# Shaping a minibinder against a cyanobacterial RuvC

A protein surface that mixes nonpolar side chains with exposed backbone poses a double problem. A binder has to cover the hydrocarbon closely, yet any peptide group it screens from water needs a new hydrogen-bonding partner. The site considered here, on the crossover junction endodeoxyribonuclease RuvC of an unclassified cyanobacterium, is such a surface. All structures and outcomes that follow are computed predictions, plausible but untested by experiment.

Target sequence: MDREPIRILGIDPGLERVGFGVVSLLPCGQLVAEDWGVIKTSKKDARPKRLVDIYDAINSLLSQTQPQAVAMEQLFFFRNITTIVPVCEARGAIQMACYQAGFLPVEYTPPQIKLHITGNGRADKTEIQDMVMVLLGLDGRPQPDDAADGLAIALTHAYHVTTTTEAATSLLHA

Starting 75-residue minibinder: MRRLARLLAGDADAARFEDAIELFEWQVNVLGLSAREQEEIARELAEIAREARSEDEFRRRGQRVILRFARRRRQ

The predicted pose of the binder on its target:
């Protein structure tokens, strides 16, 4: 009997749109995109309702996908101060849902994600999406862009897990 | 498997780009590229390492090599 896949949920926080991607690392070492998409909230709803909607959606996603790990994009301060507060609030809702479900999200900065996916810490959207498509064997660039970002975050964690597990195994046998 | 890194071991020029080669190693394994394909990639990476004036140049050119082989598999 083969070992079970290691499933990773990647989350790209936002108030209006929360991108997500689910990637499995197979026993053979290949990566499979299991699911990807975007959670949307309505600008017509009160802010607290939008946060509850995100919380509920993340709980549903965790229940449906049953990941072993959750990865999230780290807040990276510059350029667009007017959007930071809503992102922080959304991150809070996401972190609470994850914690109550037994997960502490591992966080990666945008430059880390870009570097680990493309080899270029300043990669543009197209470069990232091309590598996501290629590494996951997709027929085209994943849509929408938020979902592609979720997949990229999951892939970044898959790289980290792979390289950390190999180093840990070596130390244990030494 | 660490075939790509092993093929480049002992290459003085490639030694300057160990972190990038680790990333490319992971990518070739994820892509399931054959031993022959990895030998071809290693030769191209060694040539790029000899010519590259920076890690950024090595990474950009090396990434294009990986993509070329990956695109052949999409047929």
């Amino acid at each position: 009997m083969d070992r079970e896949p290691i499933r990773i949920l990647g989350i790209d926080p936002g108030l209006e749109r929360v991108g997500f991607g689910v990637v499995s690392l197979l026993p053979c070492g290949q990566l499979v995109a299991e699911d990807w998409g975007v959670i949307k909230t309505s600008k017509k709803d009160a802010r607290p309702k939008r946060l509850v909607d995100i919380y509920d959606a993340i709980n549903s996603l965790l229940s449906q996908t049953q990941p072993q790990a959750v990865a999230m994009e780290q807040l990276f301060f510059f350029r667009n101060i007017t959007t930071i507060v809503p992102v922080c609030e959304a991150r809070g809702a996401i972190q609470m849902a994850c914690y109550q479900a037994g997960f502490l999200p591992v966080e990666y900065t945008p430059p880390q994600i870009k570097l680990h996916i493309t080899g270029n810490g300043r990669a543009d959207k197209t470069e990232i999406q091309d590598m996501v498509m290629v590494l996951l064997g997709l027929d085209g660039r994943p849509q929408p862009d938020d979902a592609a970002d979720g997949l990229a975050i999951a892939l970044t964690h898959a790289y980290h897990v792979t390289t950390t597990t190999e180093a840990a195994t070596s130390l244990l046998h030494a | 498997m660490r075939r790509l890194a092993r093929l480049l071991a002992g290459d003085a020029d490639a030694a300057r780009f160990e972190d990038a080669i680790e990333l490319f190693e992971w990518q070739v394994n994820v892509l399931g590229l054959s031993a022959r394909e990895q030998e071809e990639i290693a030769r191209e990476l060694a040539e790029i390492a000899r010519e590259a004036r920076s890690e950024d140049e090595f990474r950009r050119r090396g990434q294009r090599v990986i993509l070329r082989f990956a695109r052949r598999r999409r047929q």

The binder approaches mainly with its second and fourth helices. From helix 2, Leu23 meets the target's His116 and Tyr159, Trp26 lies among nonpolar groups nearby, and Gln27 hydrogen-bonds to the backbone of target Ile117. Helix 4 contributes Arg59, Gln63, Leu67 and Arg74. Edits always refer to the binder, and each variant is compared with the working design, the best one so far.

## M1Q/G32Q

The M1Q/G32Q variant is expected to enhance affinity. Both positions lie in loops. Gly32 has no steady partner, whereas Gln32 rests against the target's Gln30. Residue 1 makes no lasting contact as either methionine or glutamine in this comparison. A polar side chain at position 32 plausibly extends the interface while staying hydrated, although the edits are not tested separately. Both enter the working design.

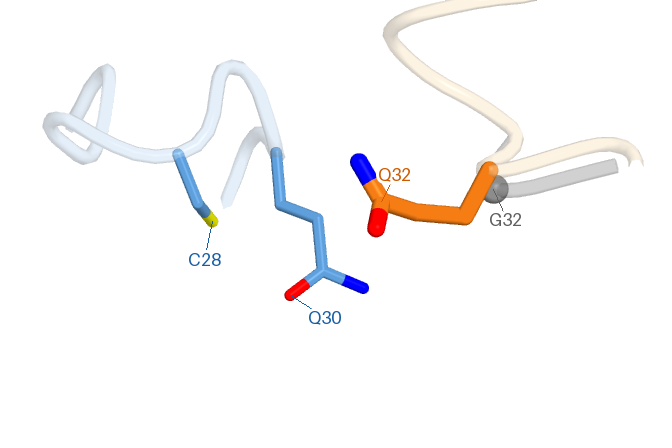
G32Q beside target Cys28 and Gln30, with the old side chain in gray, the new one in orange and target residues in blue. Dashes in these pictures mark polar contacts in a single prediction; the discussion ignores those that don't recur across predictions.

## R59I/R74Y

Replacing two arginines of helix 4, R59I/R74Y, gives a poorer predicted binder. Arg59 lies against target Leu115 and Gly119, but isoleucine reaches only Gly119. Arg74 hydrogen-bonds to the backbone of target Leu138, while tyrosine merely grazes that region. Arginine's long, flexible chain and hydrogen-bond donors may suit these spots better. Neither edit is kept.

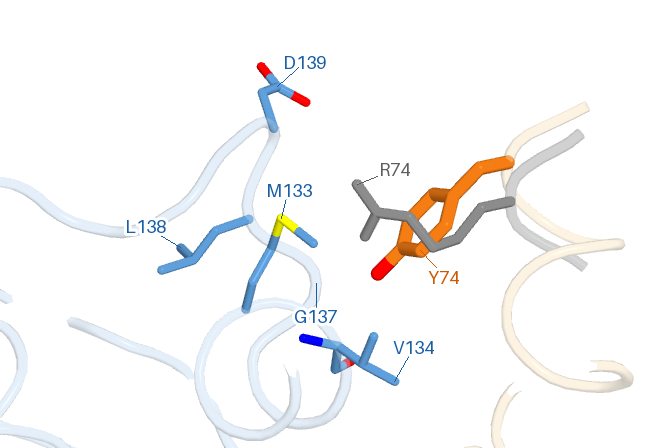
R74Y with target Met133, Val134, Gly137, Leu138 and Asp139.

## E22A/W26L

E22A/W26L, in helix 2, is expected to reduce affinity sharply. Glu22 only brushes the target, but Trp26 nestles among target Leu31, Leu135, Ala158, Tyr159 and Thr162, and hydrogen-bonds to that threonine. The variant cannot be placed reliably, so its contacts are unknown. Leucine may be too small to stand in for the broad ring, and the working design is unchanged.

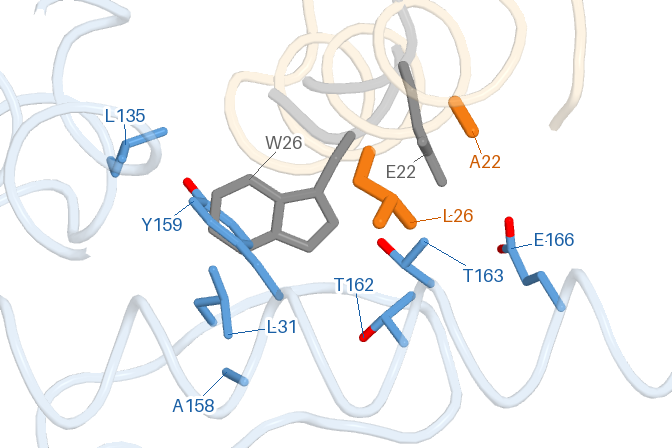
W26L and E22A near target Leu31, Leu135, Ala158, Tyr159, Thr162 and Thr163.

## Q27M/V30M

With Q27M/V30M, also in helix 2, the design is predicted to bind far worse. Met27 touches target Thr118 and Met131 but cannot donate glutamine's hydrogen bond to the Ile117 backbone. Met30 keeps valine's contact with target Leu31 and exchanges Leu135 for Gly29. Elsewhere, binder Trp26 loses target Ala158 and Thr162, and binder Gln32 loses its partner, suggesting a displaced helix. A new salt bridge from binder Arg71 to target Asp130 does not compensate, and the pair is dropped.

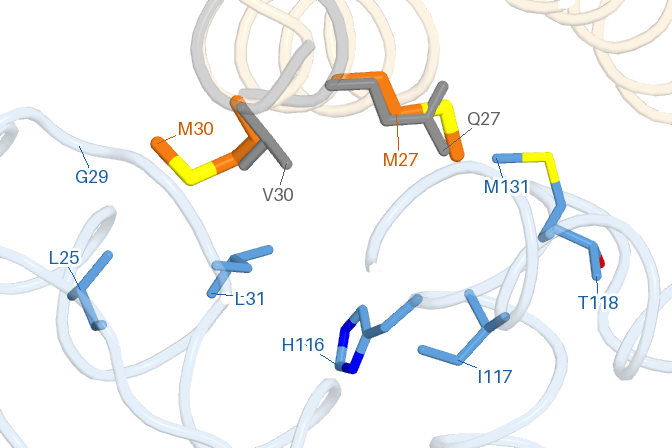
Q27M and V30M with target Gly29, Leu31, Ile117, Thr118 and Met131.

## Q32K/R71W

The predicted effect of Q32K/R71W is negative. Lys32 meets target Gln30 as glutamine does. In helix 4, Arg71 skims target Asp130, whereas Trp71 leans on Met133. Binder Ala70 and Arg74 also gain contacts, but Leu67 parts from target Met131. Packing near the end of this helix may come at the expense of its middle. The edits are set aside.

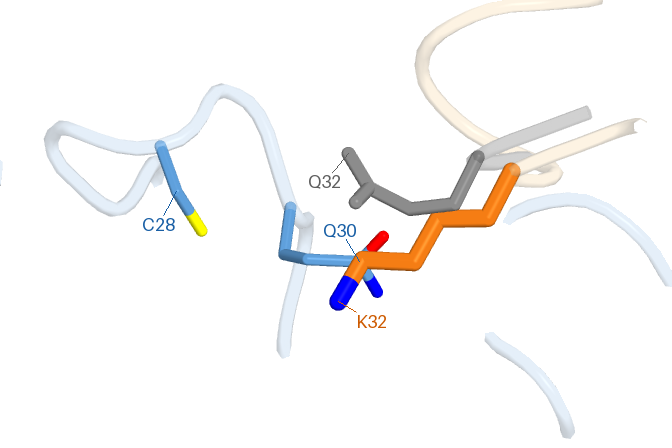
Q32K next to target Cys28 and Gln30.

## W26Y/A70M

W26Y/A70M is predicted to be harmful. Tyr26 retains target Tyr159 and Thr162 but gives up Leu31, Leu135, Ala158 and tryptophan's hydrogen bond. Its hydroxyl may sit poorly in these largely nonpolar surroundings. Met70, in helix 4, meets target Val134 more fully than alanine does, and binder Gln32 gains a hydrogen bond while Arg74 loses its own. The working design stands.

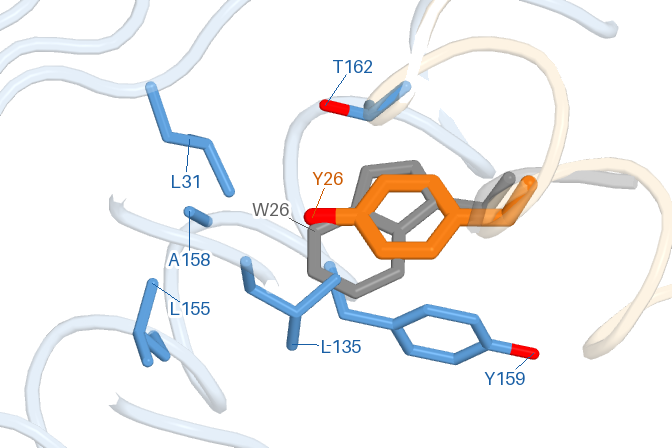
W26Y among target Leu31, Leu135, Leu155, Ala158, Tyr159 and Thr162.

## E22P/W26F

E22P/W26F yields a better predicted binder. Phe26 sits against target Ala158, Tyr159 and Thr162, without tryptophan's leucine contacts or hydrogen bond. Pro22, like glutamate, only skims target Tyr159 and Thr163, and binder Arg74 loses its backbone bond. The contacts therefore do not explain the gain. A compact, wholly nonpolar ring may fit more comfortably, or proline may restrain the local backbone. Both edits are carried forward.

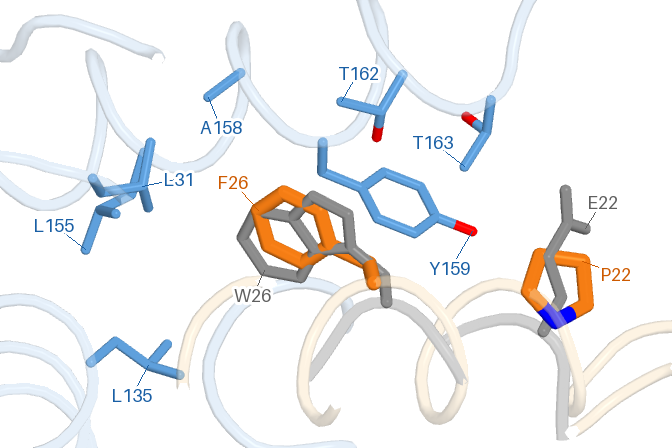
W26F and E22P with target Leu31, Leu135, Ala158, Tyr159, Thr162 and Thr163.

## L31K/L67M

The L31K/L67M variant is predicted to bind much worse. In the working design, the binder's own Leu31, in helix 2, covers target Val134 and Leu135, while Leu67, in helix 4, covers Met131 and Val134. No dependable arrangement emerges for the variant. Burying lysine's charge against this nonpolar patch is a likely cost, though the more flexible Met67 may contribute. Both leucines stay.

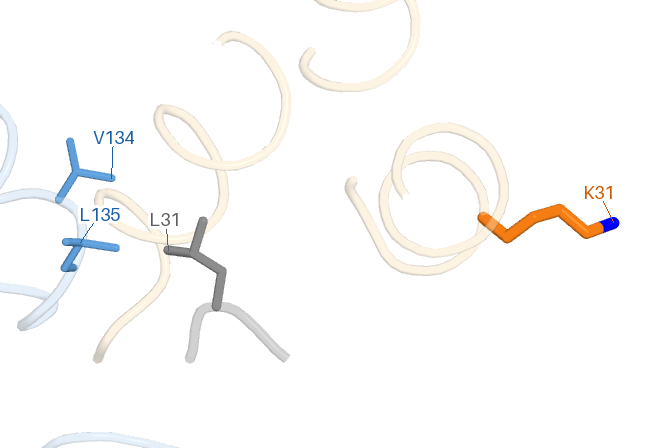
L31K beside target Val134 and Leu135, with the variant laid onto the earlier design's pose.

## P22A/L23Y

P22A/L23Y, at adjacent positions in helix 2, has a strongly negative predicted effect. Residue 22 remains peripheral. Leu23 bridges target His116 and Tyr159, whereas Tyr23 runs along His116 to Gly119 and hydrogen-bonds to the backbone of Ile117 and Thr118. Binder Gln27 meanwhile loses its bond to Ile117, so the new bonds may come at the price of the existing fit. Neither edit is retained.

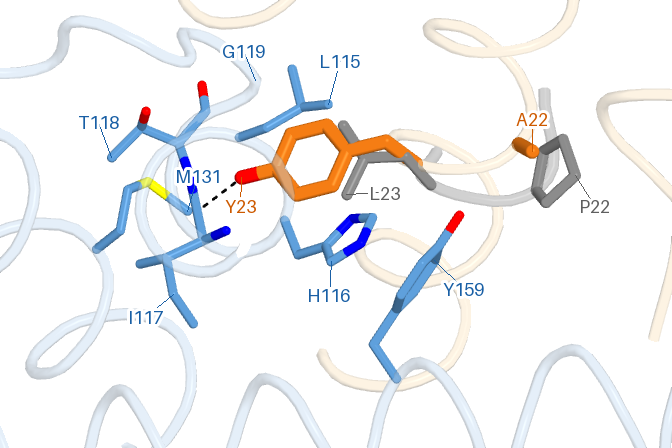
L23Y and P22A with target Leu115 through Gly119, Met131 and Tyr159.

## F26M/Q63R

A large reduction in affinity is expected from F26M/Q63R. The edits remove the ring facing target Ala158, Tyr159 and Thr162, and put a longer, charged residue where Gln63 of helix 4 meets target Thr118. The modelled complex is too uncertain to interpret. As with Leu26, the lack of a flat, rigid ring may matter, but Arg63 could share the blame. The pair is discarded.

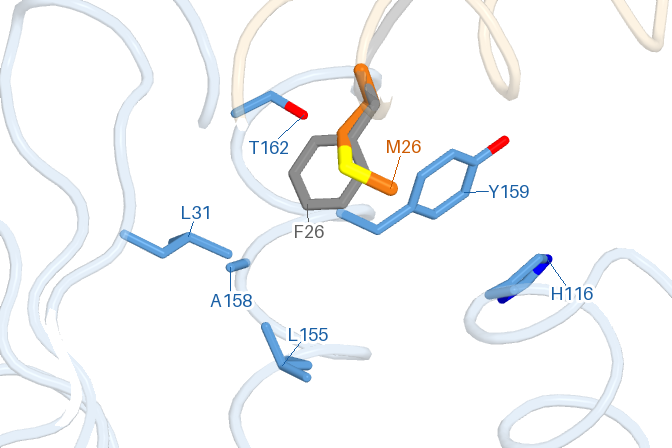
F26M near target Leu31, Ala158, Tyr159 and Thr162, with the variant superimposed on the earlier design's pose.

## L23Y/R59E

L23Y/R59E is a far poorer predicted binder. Here Tyr23 keeps target His116 and Tyr159 and spreads onto Leu115 and Gly119, which Arg59 covers in the working design. Glu59 reverses the charge and retains only Gly119. Both Tyr23 variants fare badly despite wider contact, hinting that the ring is too bulky, although neither isolates it. Leu23 and Arg59 remain.

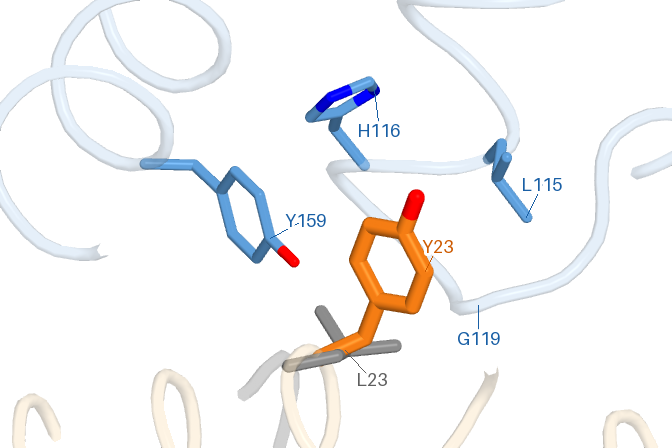
L23Y with target Leu115, His116, Gly119 and Tyr159.

## E18A/V30A

Shortening two side chains of helix 2, E18A/V30A, is predicted to be helpful. Residue 18 has no steady target contact in either form. Ala30 keeps target Leu31 and relinquishes Leu135, while binder Phe26 now reaches target Leu31 and Arg74 recovers its bond to the Leu138 backbone. Less bulk at position 30 may let the binder settle closer, and alanine's preference for helices could help at either position. Both edits join the working design.

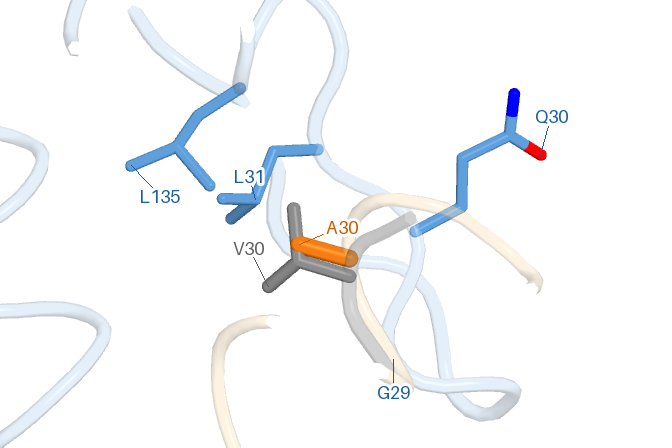
V30A with target Gly29, Gln30, Leu31 and Leu135.

## A5I/L7E

A5I/L7E, in helix 1, is expected to reduce affinity. Neither original residue steadily engages the target. Ile5 just reaches target Glu166, Glu7 finds no partner, and binder Asn29 gains contact with target Gly29. These contacts do not account for the loss, which may arise within the binder's own fold. The edits are left behind.

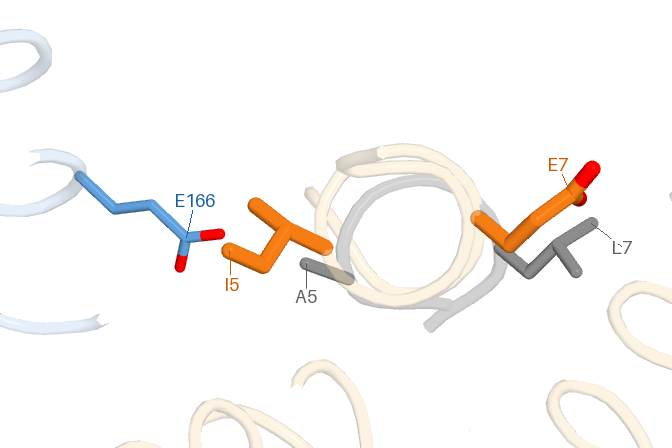
A5I and L7E with target Glu166.

## R2N/L33F

The loop edits R2N/L33F are predicted to be harmless, leaving binding about the same. Neither position has a lasting target contact before or after. Binder Gln1, which by this stage hydrogen-bonds to the backbone of target Pro27, loses that bond with little apparent cost. The working design is kept as it is.

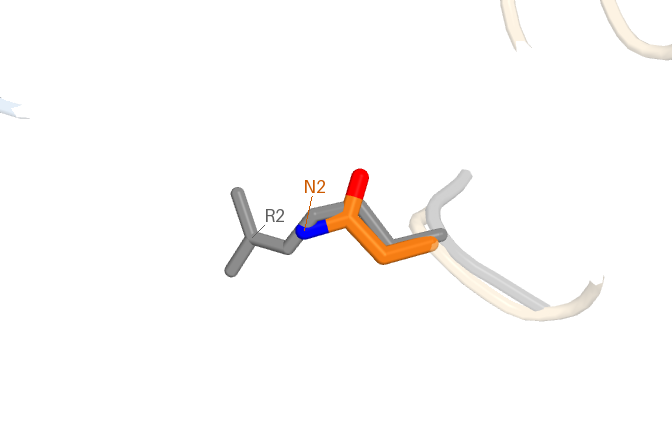
R2N, with no target residue close enough to be drawn.

## A30I/R59K

A30I/R59K is predicted to be very harmful. Ile30 adds contact with target Leu135. Lys59 still lies against target Leu115 and Gly119, but lacks the hydrogen bond that Arg59 now makes to the Gly119 backbone. Binder Gln1, Gln27 and Arg74 lose their bonds to target backbone too. In keeping with the Met30 and Ala30 variants, extra bulk may prop the interface open. Neither edit is adopted.

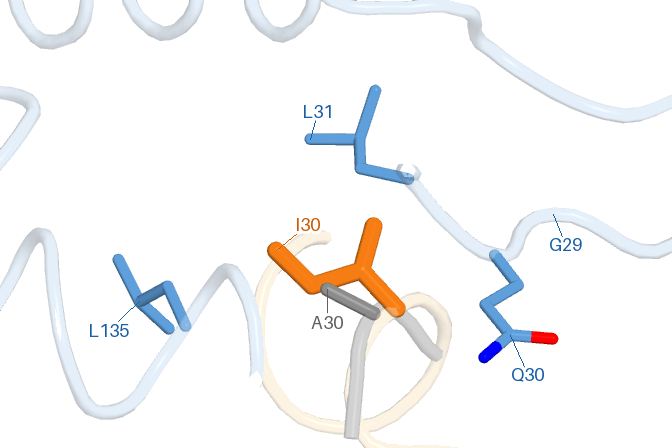
A30I beside target Gly29, Gln30, Leu31 and Leu135.

## R59E/R74H

With R59E/R74H, the design is predicted to bind worse. Glu59 scarcely reaches target Leu115 and Gly119, and His74 has no steady partner, so the arginines' bonds to the Gly119 and Leu138 backbone disappear. The shorter replacements probably lack the reach, and glutamate's carboxylate cannot donate a hydrogen bond. Both arginines are retained.

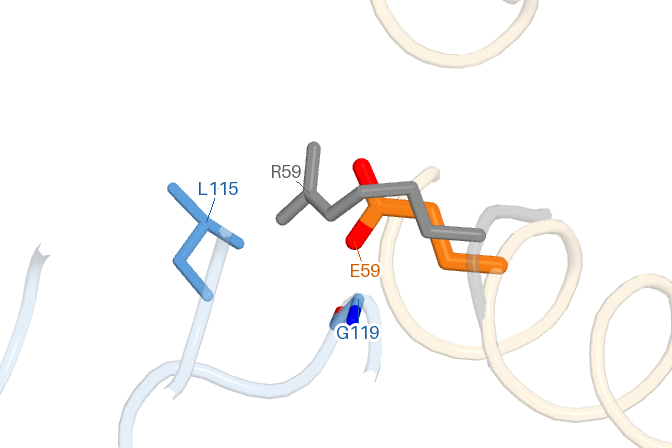
R59E with target Leu115 and Gly119.

## The resulting design: M1Q/E18A/E22P/W26F/V30A/G32Q

The best design overall combines M1Q/G32Q, E22P/W26F and E18A/V30A. It is predicted to bind far better than the starting design, and its interface is modelled with confidence.

Final sequence: QRRLARLLAGDADAARFADAIPLFEFQVNALQLSAREQEEIARELAEIAREARSEDEFRRRGQRVILRFARRRRQ

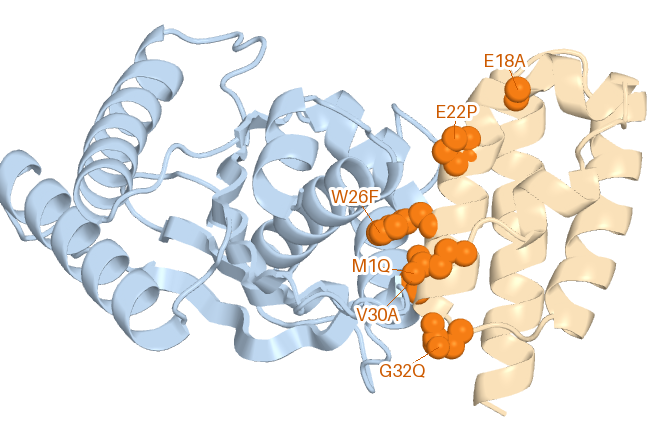
The final complex, with the target in pale blue, the binder in pale orange and side chains that differ from the start as orange spheres.

## What this target wants from a binder

The predictions favor a closely fitted nonpolar core. Binder position 26 suits an aromatic ring, preferably phenylalanine, against target Leu31, Ala158, Tyr159 and Thr162. Position 30 suits a residue as small as alanine. Leucine is favored at position 23, facing target His116 and Tyr159, and at positions 31 and 67, over target Met131, Val134 and Leu135.

Around this core, they favor polar side chains that reach target backbone: Gln27 to Ile117, Arg59 to Gly119, Arg74 to Leu138 and Gln32 to Cys28. Binder Gln63 adds packing against target Thr118 and Met131.

They disfavor leucine, methionine or tyrosine at binder position 26, bulk at 23 or 30, charge at 31, and replacement of Gln27 or the arginines at 59 and 74. Because the edits come in pairs, each single-position preference is an inference. Across the variants, added contact tends not to improve predicted binding when it disturbs the fit of neighboring residues.